# Side-chain substitutions in a minibinder against KdsC

A tyrosine on a β-strand, flanked by helices and loops, marks the centre of this site on the bacterial enzyme 3-deoxy-D-manno-octulosonate 8-phosphate phosphatase (KdsC).

Target sequence: MADLAEPLHRVKARAAKIRLAAFDVDGVLTDGSLILGDRGEQFKVFHTHDGQGLTMLREAGLHIAVISGRSSAAVEERMADLGIRYVYQGASDKLSIFNALLRELGLSAEQAAFMGDDVPDLPVMIRAGLAVAVADAHYLVCQHAHWRTRHPGGCGAVRELCELLLDAQGALANLYDRYLR

Starting binder: LKKVIKELKKLLKKAKSKKDKKAVKLLIAKAKRFAKIDKRHKKYYNKNAKKLTKEEKKLLIDTHRNALTRVLRRYMNALRREIRRDNARRRRQ

Co-folded model of the target and the binder:
């Protein structure tokens, strides 16, 4: 069990520095299923708890990006609904996109988290300040992650990272108080 | 995206049924919407990405544009095949 090599307090220290959260789509925002239509449609199933988490993260001022090797209209529409500007689909070289985003935002890699599930995510994950694997990630991705979620991709894993970041930065309790008033 | 819209207008002329014509018109509308998204995205990077090299800017702009184009071409190719089948069926009658 090498997928939790770091103690929780060190994971939280990494999370406290994060200003950019970047995500794979298939297997992270979704469960990895491909649902294809007769006319070229690619349907995606997104989880509403992940959506709420991303909304809270954006409202707290963190930047959000999506970097996917696949292309679909569903991702464009979902990200637009969530107010997420940095959407890069069809990215065979995820690391080049990730580095360009860091440069645009004036951030170091230490200030970025990346959540992934499969081998194409590794070039980014080994360089990110907080590398996060979903519960059902490929074993090699788990081995190189600083933190592994309890939920699998498409089932709340993204929400877990959103809450970790907000908690580590002291914003979670105050945000939830707004909903309890 | 201009090129895809031009190809779709040619495909509209080949469609013979009202159903096929409507499907092509809907895809043209989607392509025009994607063209607006592309222009806004390019404008954002031209205005707000002073820190990026020319190559990085091109990477981000082209990656987004190519994804939109790939989606539209996938839809167009599927629709072209359906129209060819429908037109062939109509000739047999």
């Amino acid at each position: 069990m090498a997928d939790l090599a770091e103690p929780l307090h060190r994971v939280k220290a990494r999370a406290a520095k994060i200003r950019l959260a970047a995500f794979d789509v298939d297997g992270v925002l979704t469960d990895g299923s491909l649902i294809l239509g007769d006319r070229g449609e690619q349907f995606k199933v997104f989880h509403t708890h992940d959506g709420q988490g991303l909304t809270m993260l954006r409202e707290a001022g963190l930047h959000i990006a999506v970097i996917s090797g696949r292309s679909s209209a569903a991702v464009e529409e979902r990200m637009a609904d969530l107010g997420i500007r940095y959407v890069y689909q069809g990215a065979s070289d995820k690391l080049s996109i990730f580095n360009a985003l860091l440069r645009e935002l004036g951030l170091s890699a230490e200030q970025a988290a990346f959540m992934g599930d499969d081998v194409p995510d590794l070039p980014v994950m080994i360089r990110a300040g907080l590398a996060v694997a979903v519960a059902d990630a490929h074993y090699l991705v788990c081995q190189h992650a600083h933190w592994r979620t309890r939920h699998p991709g498409g089932c709340g894993a993204v929400r877990e990272l959103c809450e970790l970041l907000l908690d580590a930065q002291g914003a979670l309790a105050n945000l939830y108080d707004r909903y309890l008033r | 995206l201009k090129k895809v819209i031009k190809e779709l207008k040619k495909l509209l002329k080949k469609a013979k049924s009202k159903k096929d014509k409507k499907a092509v018109k809907l895809l043209i509308a989607k392509a025009k919407r994607f063209a607006k998204i592309d222009k806004r995205h390019k404008k954002y990077y031209n205005k707000n990405a002073k820190k990026l090299t020319k190559e990085e800017k091109k990477l981000l702009i082209d990656t987004h544009r190519n994804a939109l184009t790939r989606v539209l071409r996938r839809y167009m190719n599927a629709l072209r095949r359906e129209i060819r089948r429908d037109n062939a069926r109509r000739r047999r009658q």

The 93-residue binder meets this tyrosine, Y88, with its second and third helices, and helix 3 continues toward the target loop around R39. Structures are computed rather than measured, as is the verdict on whether a substitution strengthens, weakens or maintains binding. Each trial is compared with the template, the best design so far.

## 1. H41->P

The substitution H41->P in helix 2 scores far below the template. The histidine rests against target Y88, whereas the proline variant cannot be placed reliably on the target. Proline lacks a backbone amide hydrogen, so it probably disrupts the helix besides removing that contact.

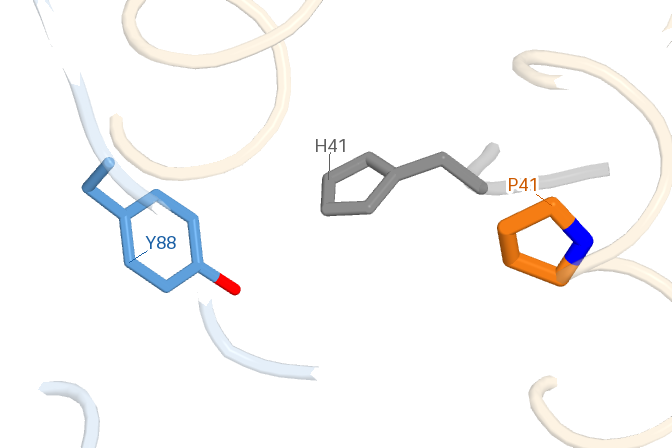
H41->P, overlaid on the template's pose near target Y88, with the old side chain gray, the new one orange and the target blue. These views use one predicted model apiece and draw its polar contacts as dashes; only those that persist from model to model count as bonds in the text.

## 2. R74->L

Predicted binding is weaker with R74->L in helix 3. Arginine lies against target G40 and hydrogen-bonds to the backbone of target S71, while leucine only grazes target R39 and Q42. A shorter, nonpolar side chain seems poorly suited to bridging these loops.

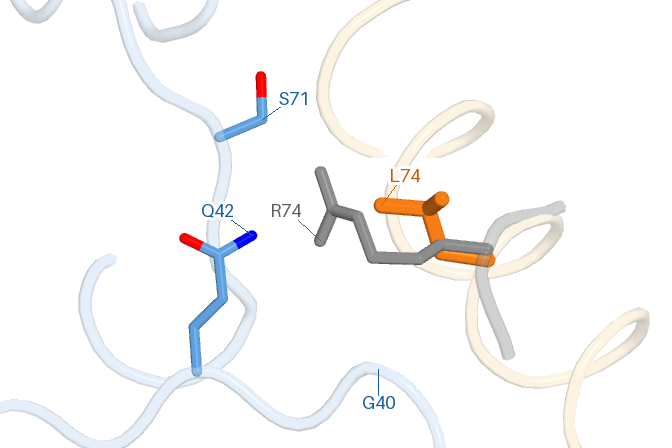
R74->L beside target G40, Q42 and S71.

## 3. Y44->W

Y44->W in helix 2 gives a far poorer predicted binder. Tyrosine contacts target R85 and Y86 and forms hydrogen bonds with Y86 and E104. The variant has no dependable binding geometry, so the missing hydroxyl and larger ring are only plausible causes.

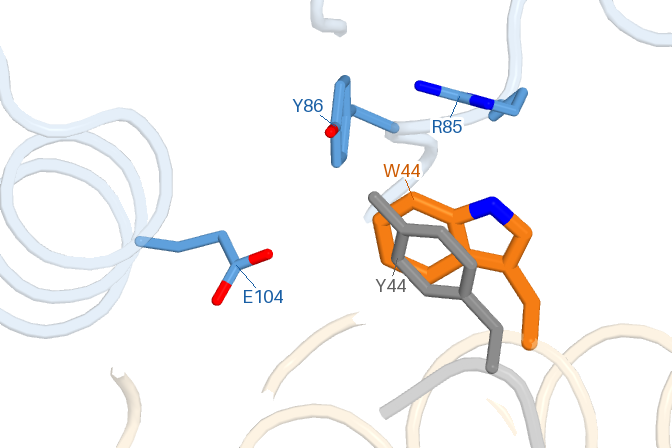
Y44->W with target R85, Y86 and E104.

## 4. T63->Y

With T63->Y in helix 3, predicted binding is much weaker. Threonine fits against target Y88 and I97, but with tyrosine the binder's placement becomes uncertain. This central position probably lacks room for an aromatic ring.

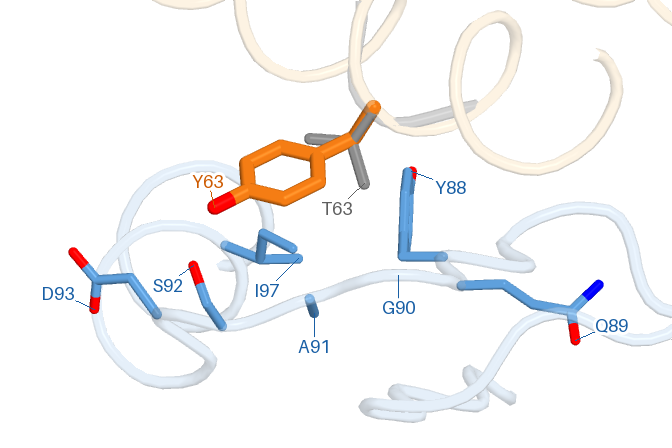
T63->Y among target residues including Y88, A91 and I97.

## 5. A78->Y

A78->Y, farther along helix 3, scores below the template. Alanine's methyl group touches target R39, and the variant yields no trustworthy arrangement of the complex. Tyrosine may be too bulky for such a close approach to the loop.

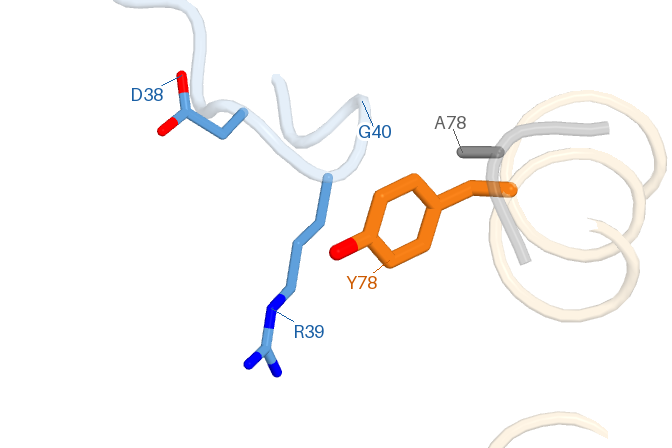
A78->Y beside target D38, R39 and G40.

## 6. A78->T

A78->T is also a poorer predicted binder. Threonine keeps the contact with target R39, and binder R33 gains a salt bridge to target E77, so the contacts do not explain the decline. Alanine's small size and strong helix preference may give it the advantage over both replacements.

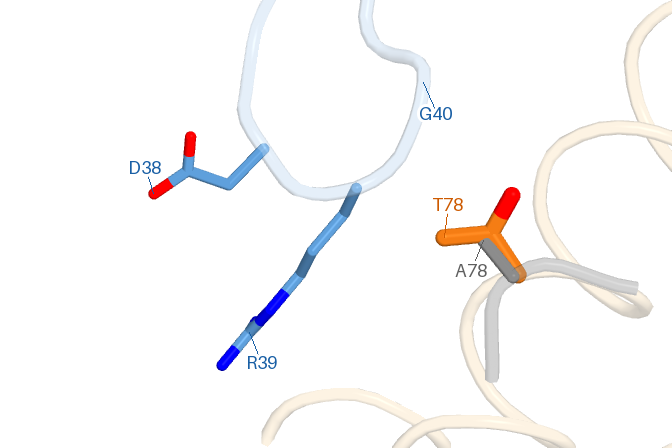
A78->T beside target D38, R39 and G40.

## 7. V71->I

V71->I in helix 3 scores above the template and is carried forward. Like valine, isoleucine lies against target S71, S72 and A73, while binder R74 gains a further hydrogen bond to target S71. The extra carbon may cover this surface more fully and help position the nearby arginine.

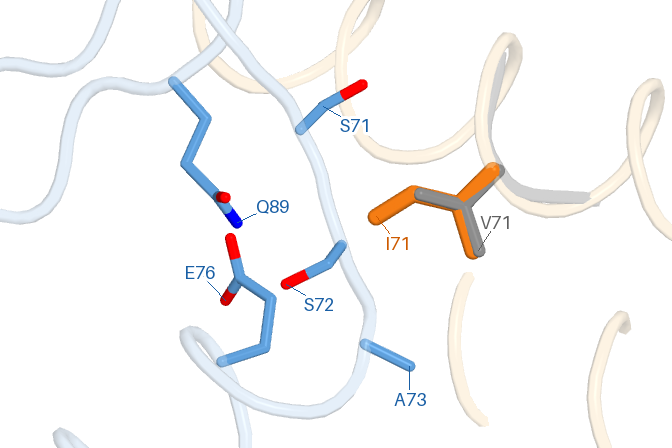
Binder V71->I with target S71, S72, A73, E76 and Q89.

## 8. H64->R

Predicted binding is stronger with H64->R in helix 3, which joins V71->I in the template. Histidine only brushes target E76, V87 and Y88. Arginine forms a salt bridge with E76, hydrogen-bonds to the backbone of target R85 and settles against V87 and Y88. Its reach and positive charge appear to engage groups that histidine leaves largely unused.

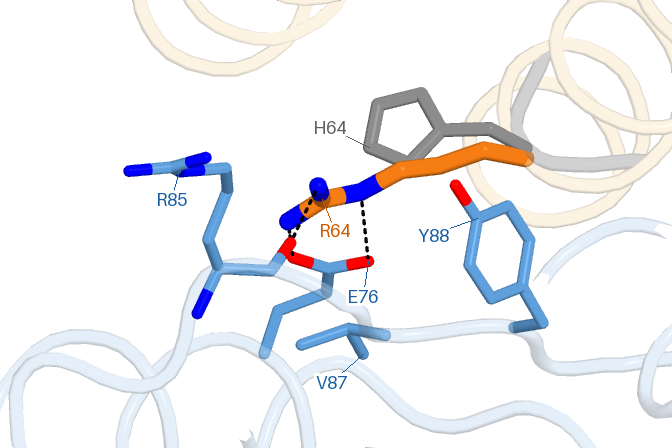
H64->R with target E76, R85, V87 and Y88.

## 9. L68->G

L68->G in helix 3 scores far below the template. Leucine leans on target E76, which glycine hardly reaches. Binder K30 and F34 gain contacts around target E76 and E77, but binder H41 loses its packing and hydrogen bond with target Y88. Removing the side chain probably loosens the helix and shifts the interface.

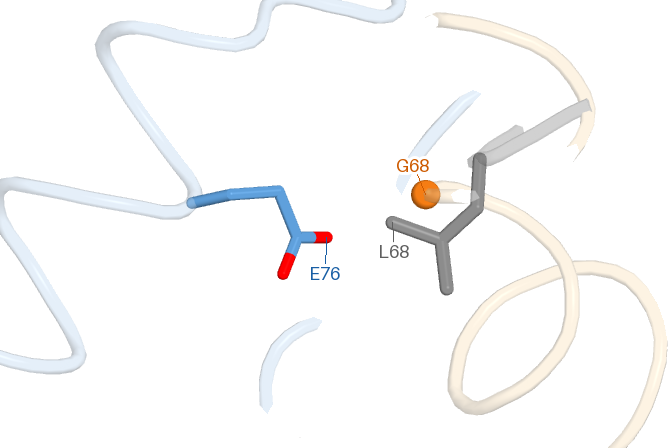
L68->G next to target E76.

## 10. L59->A

L59->A in helix 3 makes a poorer predicted binder. Leucine covers target S96 and I97, whereas alanine keeps no consistent contact with the target. Added packing between binder Y44 and target Y86 apparently cannot replace that hydrophobic coverage.

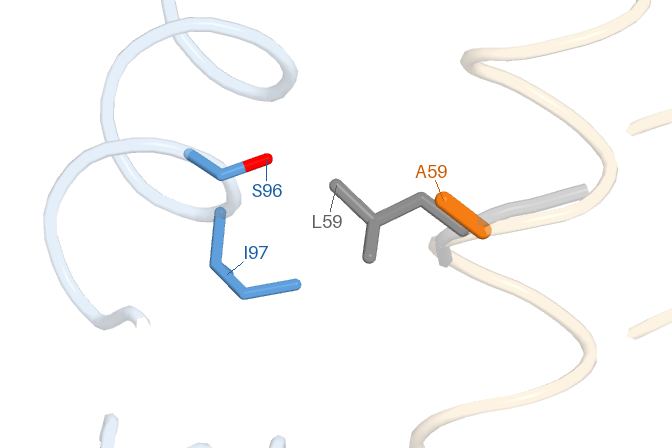
L59->A opposite target S96 and I97.

## 11. Y44->W

On the current template, Y44->W again makes predicted binding much weaker. Tryptophan touches target R85, Y86 and E104 but loses tyrosine's hydrogen bonds to Y86 and E104. Binder R74 also loses its added bond to target S71. Together with trial 3, this suggests that aromatic packing cannot stand in for the hydroxyl.

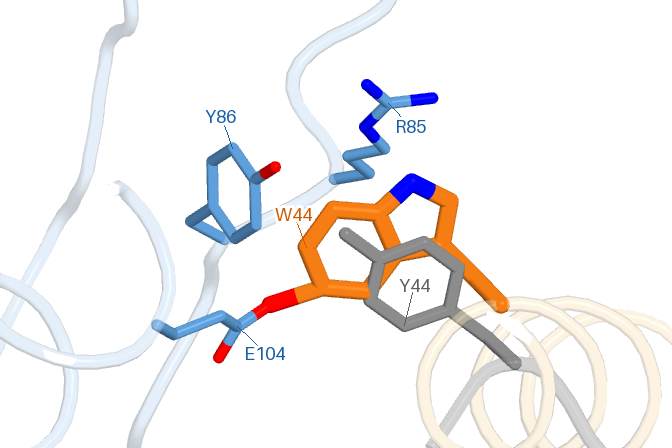
Y44->W near target R85, Y86 and E104.

## 12. R64->K

R64->K scores about level with the template, which keeps arginine. Lysine preserves the salt bridge to target E76 and bonds to the backbone of target V87 in place of R85. Arginine's packing disappears, along with binder Y44's packing on target E104 and binder R74's added bond to target S71. A long, positive hydrogen-bond donor thus appears to be the main requirement.

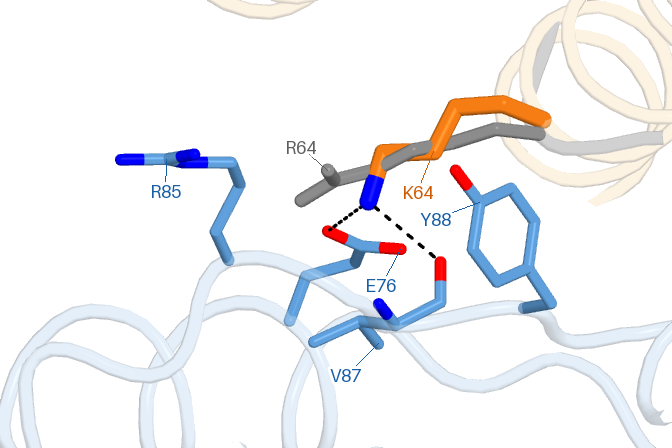
R64->K with target E76, R85, V87 and Y88.

## 13. E56->N

With E56->N in helix 3, predicted binding is weaker. Glutamate contacts target A100 and forms a salt bridge with target R103, while the shorter, neutral asparagine retains only A100. The lost charge pair is the likely cause. Binder R74's added bond to target S71 also goes, but trial 12 tolerates that loss.

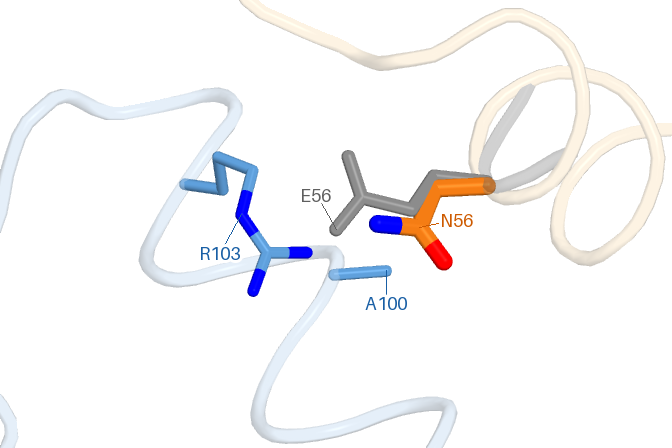
E56->N beside target A100 and R103.

## 14. R74->L

R74->L, repeated on the current template, again scores below it. Leucine this time keeps the contact with target G40, but it cannot reproduce arginine's hydrogen bonds to target S71. Both trials of this substitution point to a need for polar contact here.

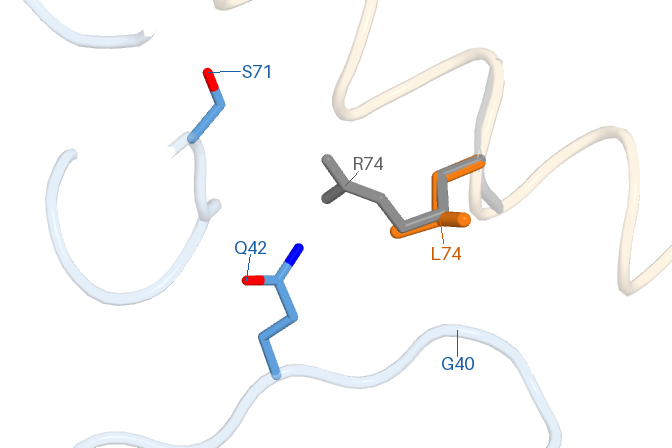
R74->L near target G40, Q42 and S71.

## 15. L60->F

L60->F in helix 3 is a far poorer predicted binder. Phenylalanine keeps leucine's contacts with target Y88, I97 and A100 and adds L101, while binder R74 loses its added bond to target S71. These changes alone do not explain so large a drop. The rigid ring may fit badly in a space that suits leucine.

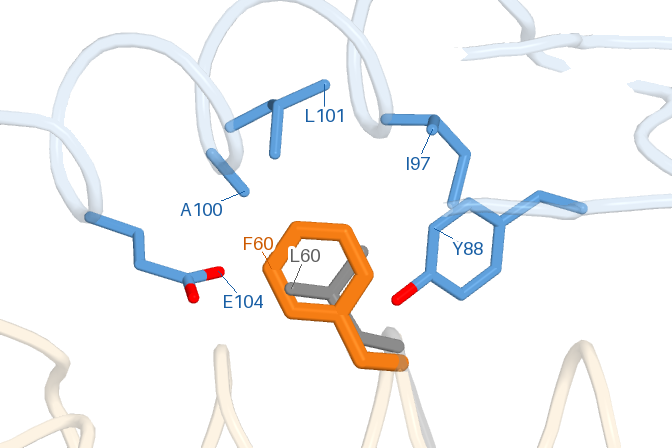
L60->F among target Y88, I97, A100, L101 and E104.

## 16. E82->F

Predicted binding is essentially unchanged by E82->F in helix 3, and the template keeps glutamate. The salt bridge with target R39 gives way to packing against target D38 and R39. The ring's contact with the loop may offset the lost charge pair.

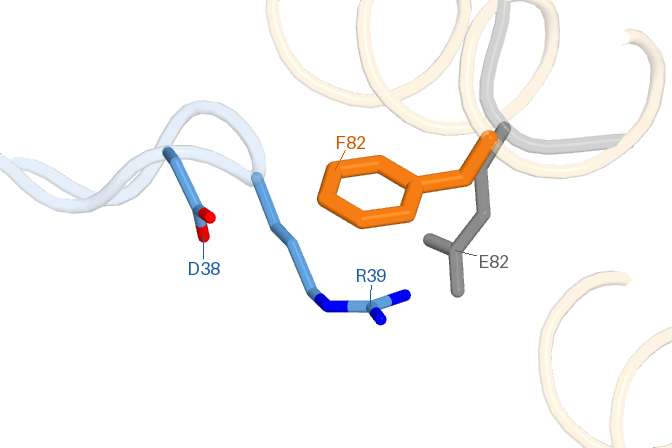
E82->F beside target D38 and R39.

## The resulting design and what the site favors

The best design carries V71->I/H64->R. It scores far above the starting binder, and its interface is predicted with confidence.

Final sequence: LKKVIKELKKLLKKAKSKKDKKAVKLLIAKAKRFAKIDKRHKKYYNKNAKKLTKEEKKLLIDTRRNALTRILRRYMNALRREIRRDNARRRRQ

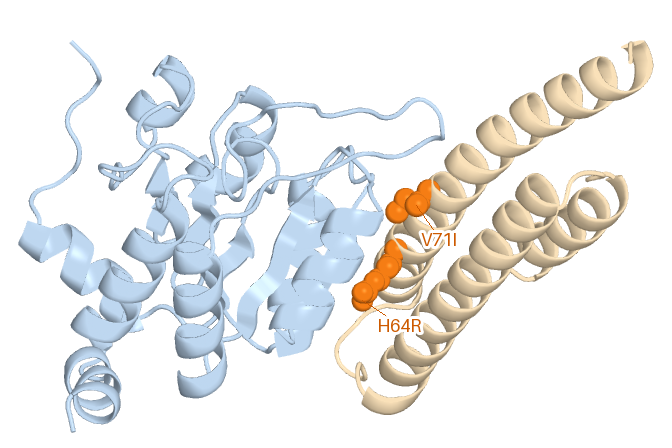
The final complex, with the target pale blue, the binder pale orange and the side chains changed by V71->I/H64->R as orange spheres.

Around target Y88 and I97, the predictions favor moderately sized binder side chains: leucine at 59 and 60 and threonine at 63. Farther along helix 3, they favor leucine at 68, isoleucine over valine at 71, and a small alanine at 78.

The favored polar contacts surround this core. Binder position 64 takes arginine or lysine opposite target E76, and binder E56 pairs with target R103. Binder Y44 hydrogen-bonds to target Y86 and E104, H41 to target Y88, and R74 to target S71. Binder position 82 is more permissive, accepting glutamate or phenylalanine.

In the binder, the predictions disfavor larger aromatic side chains at 44, 60, 63 and 78, threonine at 78, and the helix breakers proline at 41 and glycine at 68. They also disfavor trimming L59 or removing the charged groups of E56 and R74.